Side-chain changes in an antibody Fv modelled against a cyanobacterial 2Fe-2S protein

The target is a 2Fe-2S iron-sulfur cluster-binding protein from Cyanophyceae: MSVNIKFVLPSGETFLLSGEEGESLLQLKQSYPSELNDLECACEGSLACSTCHVIVDKIHYPMTGEISDEENDMLDLAPKVTATSRLGCQVKLTKQLEGAIFTIPSNNRNTSLSSR

The starting binder is an antibody Fv: VH: EVKLVESGGGLVQPGGSLRLSCATSGFILFRRKFAWVRQPPGKALEWLAFISLKGGPDTTDYSASVKGRFTISRDNSQSILYLQMNTLRAEDSATYYCARASYSSRAAKYWGQGTLVTVSA VL: QVLMTQTPLSLPVSLGDQASISCRSSQSLLDSNGKNLAEWYLQKPGQSPKLLIYKNSKKFSGVPDRFSGSGSGTDFTLKISRVEAEDLGVYYCFQSYYGPSTFGGGTKLEIK

In silico complex, binder last:
């Protein structure tokens, strides 16, 4: 039921957070808004932005579920995309993700505002 | 805009080799899956080779007709997909297409214009 | 390797007719999630193939509503409710479930 995961922030700070099976990382951000402030999620899961971009550790990336072409199209526009990048709103917690590490990229998924 | 452009086709003798290139733009190459498909003149489409994502299991898959002779690969830094064709035979004469496959179904959503390979003495 | 058998090989029609093309696979294409991993392509004369239908029933972007895919398991059908001149060409079914993937032999849609 409960799944423990780790977030690594752009600052290097880390949080070990607990979510429920079936919750997305967007829903997790909504439960931990202070800890996950750097995970913007501006389009609230509509696949209209890339601001919920996370980098998944190599061990757990295959366990994050299938990526749709729509998600990949949005990631084509995101900065600093890696081979294990996902949009967090599309990643749902499962027992297989116990101990997974999600890194929030340090840079500019949005335009001018992110440079402050 | 998604774009795929094949090149490297031409005339080659039996037993020879060619490397086809597929230049891509409008998307991030290393996050996509690709296929090569050929069509002999006046004949049906034939699926040849598939390459999976870098970052997950690096998986390739080949039709029996080309396995061991052809190799699909990619250069992510240059956004180019390749098909290395060795030990060419007359029956390999065809138009060769590269295509970007869907992540979930391997359906080929975007295709290049094709490049002609003719294997003849 | 999975064999995809298309019928008919040639389908002469008048403009405005309904057209129906059948494809049979040698193995079931139904996955564990209830999805049929069958596709349909159209190749117009002198052009590259274009995707019409994926996962048996989903239309690719820009595909007219007159195209529909149906069937399950081993038997699949592409229907065109009102054939237009732009629909002429060769139709291929395709399976994407088993490696290596395979095309059907093609069906030429042509004017009577």
């Amino acid at each position: 039921m409960s799944v423990n995961i780790k977030f690594v922030l752009p600052s290097g700070e880390t949080f070990l957070l607990s979510g429920e099976e079936g919750e997305s990382l967007l829903q997790l951000k909504q439960s931990y808004p202070s800890e996950l402030n750097d995970l913007e999620c501006a389009c609230e899961g509509s696949l209209a932005c890339s601001t919920c971009h996370v980098i998944v550790d190599k061990i757990h990336y295959p366990m994050t579920g299938e990526i749709s072409d729509e998600e990949n199209d949005m990631l084509d526009l995101a900065p600093k995309v890696t081979a294990t990048s996902r949009l967090g709103c599309q990643v749902k917690l499962t027992k297989q993700l116990e101990g997974a590490i999600f890194t929030i990229p340090s840079n500019n998924r949005n335009t001018s505002l992110s440079s402050r | 805009e998604v774009k795929l452009v094949e090149s490297g086709g031409g005339l080659v003798q039996p037993g020879g080799s060619l490397r086809l290139s597929c230049a891509t733009s409008g998307f991030i190459l290393f996050r996509r899956k690709f296929a090569w498909v050929r069509q002999p003149p006046g004949k049906a489409l034939e699926w040849l080779a598939f390459i999976s994502l870098k970052g997950g299991p690096d998986t390739t898959d080949y039709s029996a007709s080309v396995k061991g002779r052809f190799t699909i690969s990619r250069d992510n830094s240059q956004s180019i997909l390749y098909l290395q064709m060795n030990t060419l035979r007359a029956e390999d004469s065809a138009t060769y297409y590269c295509a970007r496959a869907s992540y979930s179904s391997r359906a080929a959503k975007y295709w290049g214009q094709g490049t002609l390979v003719t294997v003849s003495a | 390797q999975v064999l995809m058998t298309q019928t008919p090989l040639s389908l002469p029609v008048s403009l405005g007719d309904q057209a129906s093309i059948s494809c049979r696979s040698s193995q079931s294409l139904l996955d564990s999630n209830g999805k049929n991993l069958a596709e349909w392509y159209l190749q117009k004369p002198g052009q590259s193939p274009k995707l019409l239908i994926y996962k048996n029933s989903k239309k690719f972007s820009g595909v007219p509503d007159r195209f529909s895919g149906s069937g399950s398991g081993t038997d699949f059908t592409l229907k065109i409710s009102r054939v237009e001149a732009e629909d002429l060409g060769v139709y291929y079914c395709f399976q994407s479930y088993y490696g290596p993937s395979t095309f059907g032999g093609g069906t030429k849609l042509e004017i009577k």

The site comprises the target's helical residues Y61, D69, N72, D73, L75 and D76, loop residues E66 to S68 and V81 to T84, and strand residue S85. Initially, heavy R32, R100 and K109 form salt bridges with its aspartates, while heavy I28, F30 and R31 meet the stretch from N72 to S85. Numbering is sequential along each chain, and residues not labelled heavy or light belong to the target. All structures and binding effects here are computed, and none has been measured. Each mutant is built on, and compared with, the best design so far, called the working design.

Heavy Y103->R + K109->L brings a predicted loss of affinity. In CDR-H3, heavy Y103 packs against E66 and I67, and heavy K109 pairs with D69. The mutant has no reliable pose, so its contacts are unknown, although leucine cannot maintain a salt bridge. Neither change is kept.

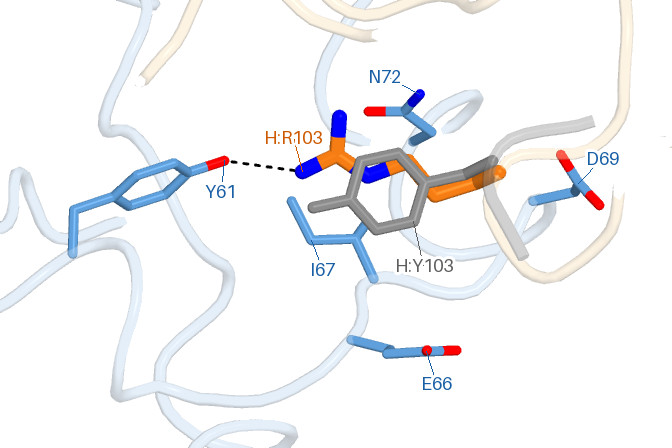
Heavy Y103->R near target Y61, E66, I67, D69 and N72, with the old side chain gray, the new one orange and target residues blue. Here and below, any dashes link polar atoms that lie close in one sampled model; a bond that most other predictions lack is treated as absent in the text.

For predicted binding, heavy K54->R is inconsequential. This CDR-H2 lysine only grazes A83, and arginine only grazes Y61. Exchanging one marginal cation for another seems to matter little, and lysine stays.

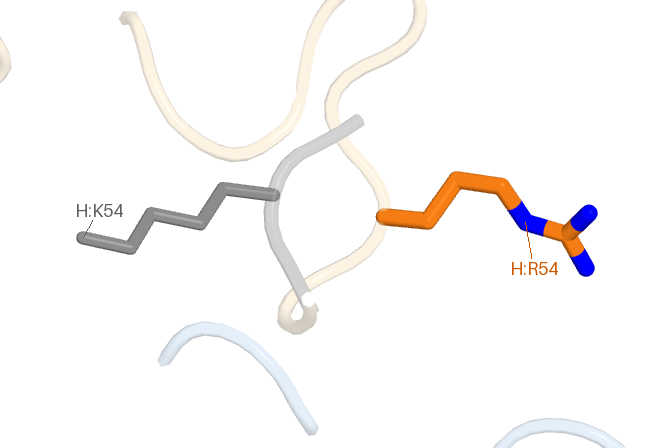
Heavy K54->R, with the old binder laid onto the new pose and no target residue close enough to draw.

The heavy Y103->S + light G99->L mutant is expected to bind more strongly. Serine gives up the tyrosine's packing on E66 but retains the I67 contact and the backbone hydrogen bond to D69, and adds hydrogen bonds to D69 and N72. Elsewhere, heavy L53 gains contact with A83 and heavy S102 loses its bond to D69. Light position 99, in CDR-L3, makes no lasting contact in either form, so the small hydroxyl side chain is the likelier cause, though it is not tested alone. Both changes enter the working design.

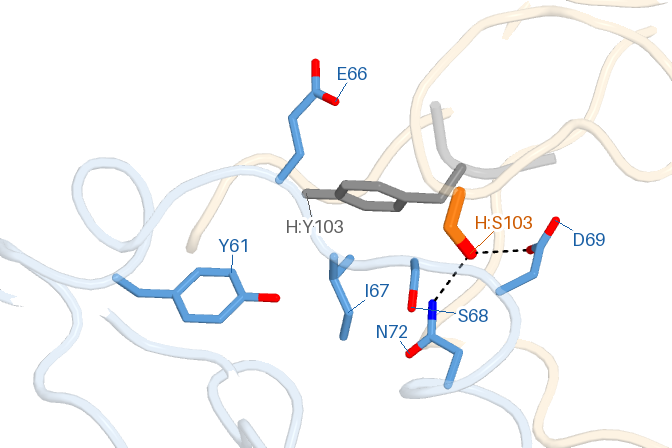
Heavy Y103->S near target Y61, E66, I67, S68, D69 and N72.

With heavy R100->K + S104->Y, what follows for modelled binding is severe impairment. In the working design these CDR-H3 residues make only glancing contacts, heavy R100 with D69 and D73, and heavy S104 with E66 and I67. The mutant yields no dependable pose. Lost arginine geometry or crowding by tyrosine could be responsible, and both changes are discarded.

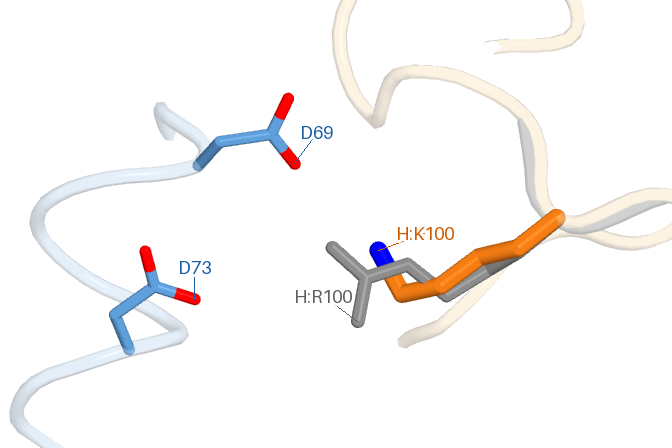
Heavy R100->K near target D69 and D73, with the mutant laid onto the earlier pose.

The predicted consequence of heavy I28->L is a gain in complex formation. Both residues at this CDR-H1 position pack on D76 and bond to it through the backbone, but leucine also reaches V81, a contact that isoleucine had at the start and lacks in the working design. Moving the branch outward probably improves the hydrophobic fit. Leucine is carried forward.

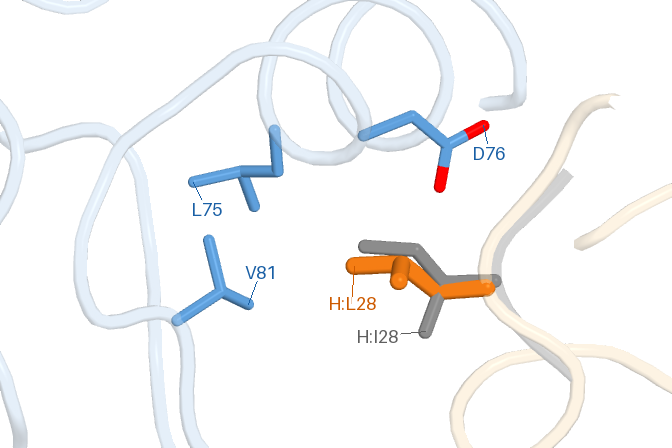
Heavy I28->L near target L75, D76 and V81.

The computed effect of heavy L29->F + S104->T on affinity is beneficial. Heavy position 29, in CDR-H1, has no persistent target contact either way, whereas threonine turns a faint contact with E66 into packing. Its extra methyl group may supply the gain, although an indirect effect of phenylalanine on loop shape cannot be excluded. The working design takes both.

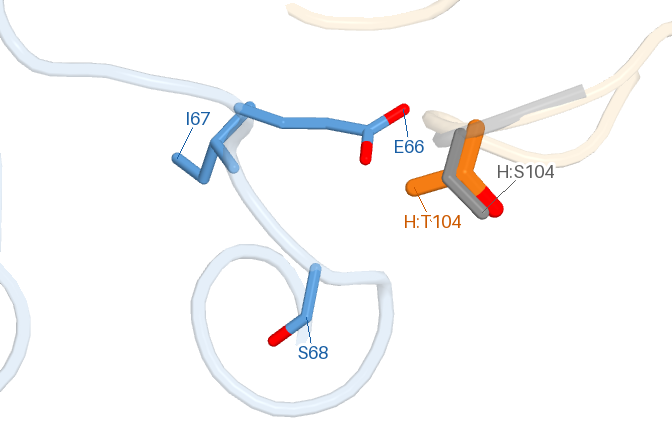
Heavy S104->T near target E66, I67 and S68.

Heavy L28->F + S102->Y points to a large predicted loss of affinity. Phenylalanine keeps the leucine's contacts and adds L75. Heavy S102, which again hydrogen bonds to D69 in the working design, becomes a tyrosine that merely packs there. Heavy R31 also loses its packing on V81, and heavy K109 its packing on D69. Either ring may displace its neighbours, and the pair is dropped.

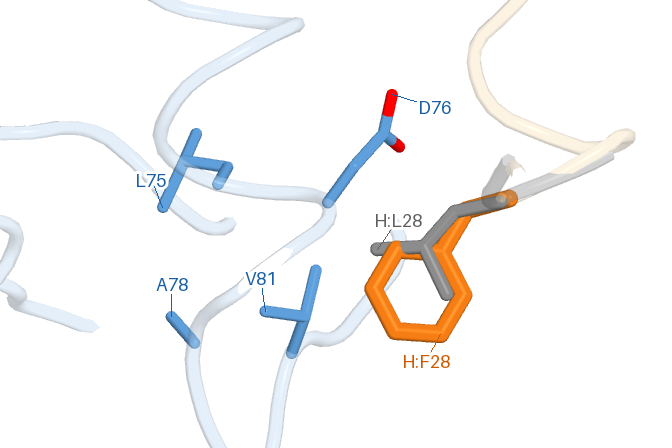
Heavy L28->F near target L75, D76, A78 and V81.

For modelled binding, light Y97->L is neutral. Neither side chain at this CDR-L3 position engages the target consistently, which probably explains the indifference. Tyrosine remains.

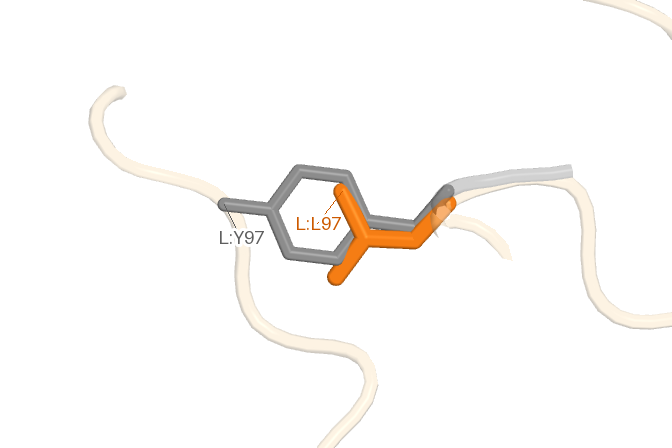
Light Y97->L, with no target residue close enough to draw.

Overall, the heavy S102->K + S103->R mutant is predicted to bind much more weakly. Lysine replaces a hydrogen bond to D69 with a salt bridge. Arginine reaches Y61 and I67 and keeps the backbone bond to D69, but forfeits the serine's other bonds to D69 and N72. Although heavy R31 gains a backbone bond to N72, heavy R32 loses its D69 salt bridge and its bond to the N72 backbone, and heavy K109 stops packing on D69. The long cations appear to disrupt an existing network, so both serines are retained.

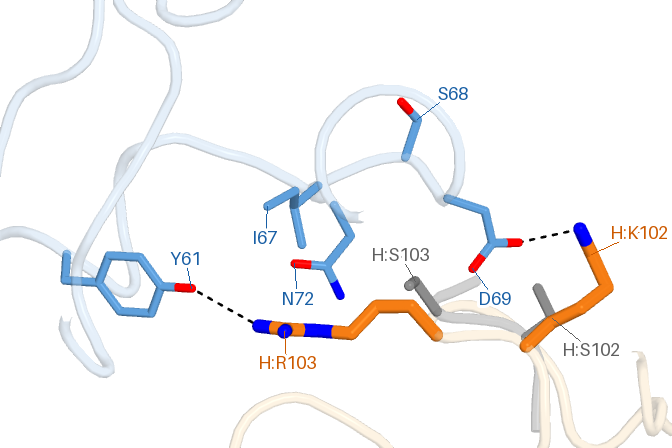
Heavy S102->K + S103->R near target Y61, I67, S68, D69 and N72.

When the binder carries heavy F30->D + T104->D, the expected result is impaired binding. Heavy F30, in CDR-H1, covers V81, T82 and A83, and heavy T104 rests on E66, but neither aspartate holds a contact. Heavy R31 shifts its packing from V81 to N72, and heavy S103 loses its D69 packing and N72 bond. A carboxylate is plausibly a poor partner for both the largely nonpolar patch and acidic E66. These changes are set aside.

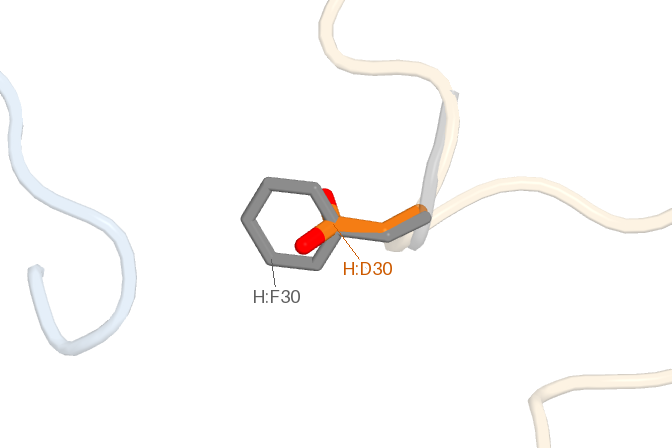
Heavy F30->D, with the old binder laid onto the new pose and no target residue close enough to draw.

The modelled consequence of heavy R31->Y + R100->Y is a large loss in complex formation. In the working design, heavy R31 hydrogen bonds to N72 and the backbones of T82 and S85, while heavy R100 pairs with D73. No credible pose emerges for the mutant. Tyrosine has neither the charge nor the multiple donors of arginine, which may explain the result. Both arginines stay.

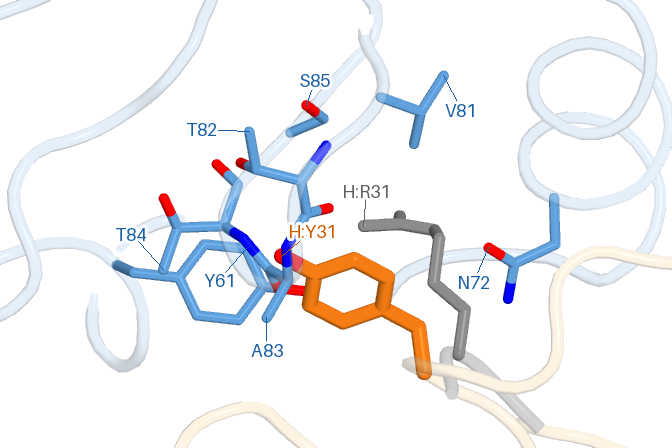
Heavy R31->Y near target Y61, N72 and V81 to S85, with the mutant laid onto the earlier pose.

For heavy G56->Y, essentially no effect on affinity is expected. This CDR-H2 position makes no regular target contact with or without the ring, and glycine is kept.

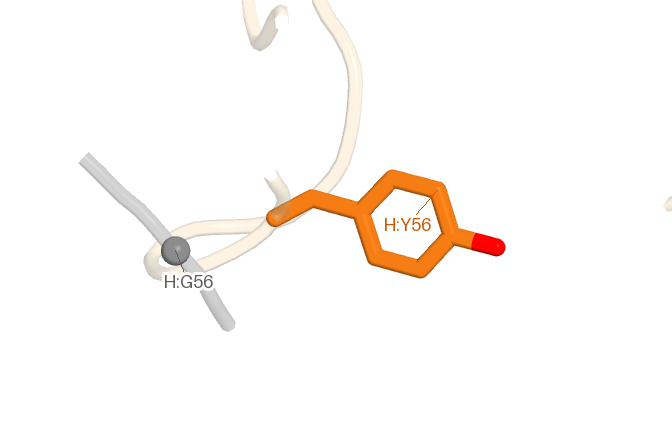
Heavy G56->Y, with no target residue close enough to draw.

Heavy F30->E + R32->K signals a steep fall in predicted affinity. Glutamate, like aspartate, abandons the V81 to A83 patch. Heavy R32 bridges D69, D73 and D76 and contacts N72, whereas lysine retains only D76, presumably because one amino group cannot span what a guanidinium does. Heavy S103 again loses its D69 packing and N72 bond, and new backbone-mediated bonds from heavy R31 to N72 and heavy S103 to I67 do not compensate. Neither change is adopted.

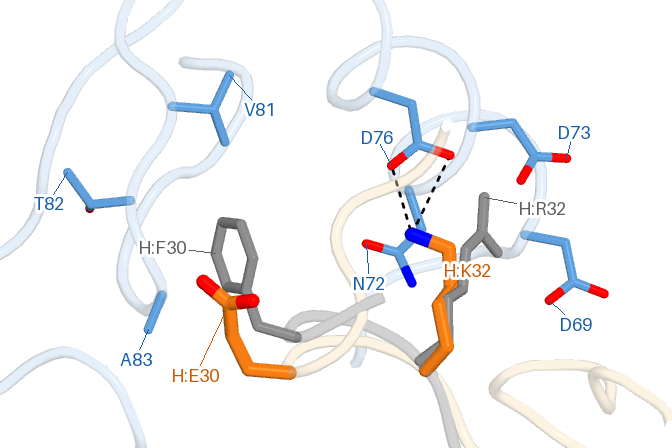
Heavy F30->E + R32->K near target D69, N72, D73, D76, V81, T82 and A83.

For predicted binding, heavy L53->D + K54->E is beneficial. Neither original CDR-H2 residue has a stable contact in the working design, and afterwards only the glutamate does, packing on A83. This small addition does not clearly explain the gain. Both changes are kept.

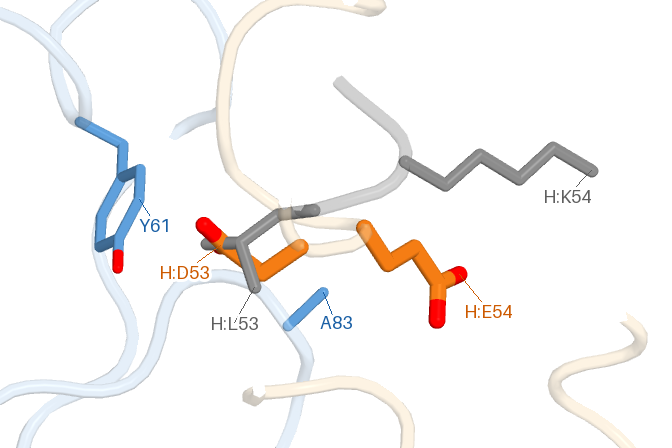
Heavy L53->D + K54->E near target Y61 and A83.

The best design therefore carries heavy I28->L + L29->F + L53->D + K54->E + Y103->S + S104->T and light G99->L. Its interface is confidently modelled, and it is predicted to bind far better than the starting Fv.

Its sequence is: VH: EVKLVESGGGLVQPGGSLRLSCATSGFLFFRRKFAWVRQPPGKALEWLAFISDEGGPDTTDYSASVKGRFTISRDNSQSILYLQMNTLRAEDSATYYCARASSTSRAAKYWGQGTLVTVSA VL: QVLMTQTPLSLPVSLGDQASISCRSSQSLLDSNGKNLAEWYLQKPGQSPKLLIYKNSKKFSGVPDRFSGSGSGTDFTLKISRVEAEDLGVYYCFQSYYLPSTFGGGTKLEIK

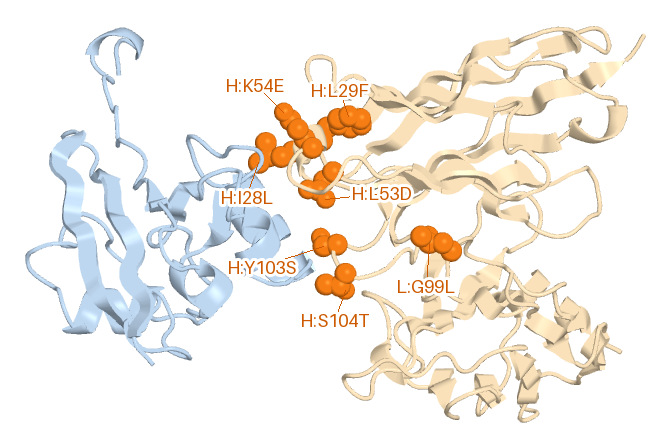
The final complex, with the target pale blue, the binder pale orange and side chains that differ from the start as orange spheres.

The predictions favor an interface carried by the heavy chain. The target's D69, D73 and D76 suit arginine at heavy 32 and 100 and lysine at heavy 109, while arginine at heavy 31 bonds to N72 and the loop backbone. The V81 to A83 patch suits leucine at heavy 28 and phenylalanine at heavy 30. Beside E66 to N72, small hydroxyl side chains are preferred, with serine at heavy 102 and 103 and threonine at heavy 104. Acidic residues are accepted at the peripheral heavy 53 and 54. Since most changes come in pairs, individual assignments remain inferences. On that basis, the models argue against replacing the interface arginines even with lysine, putting acids at heavy 30 or 104, or crowding heavy 102 to 104 with rings or further cations, however acidic the site appears.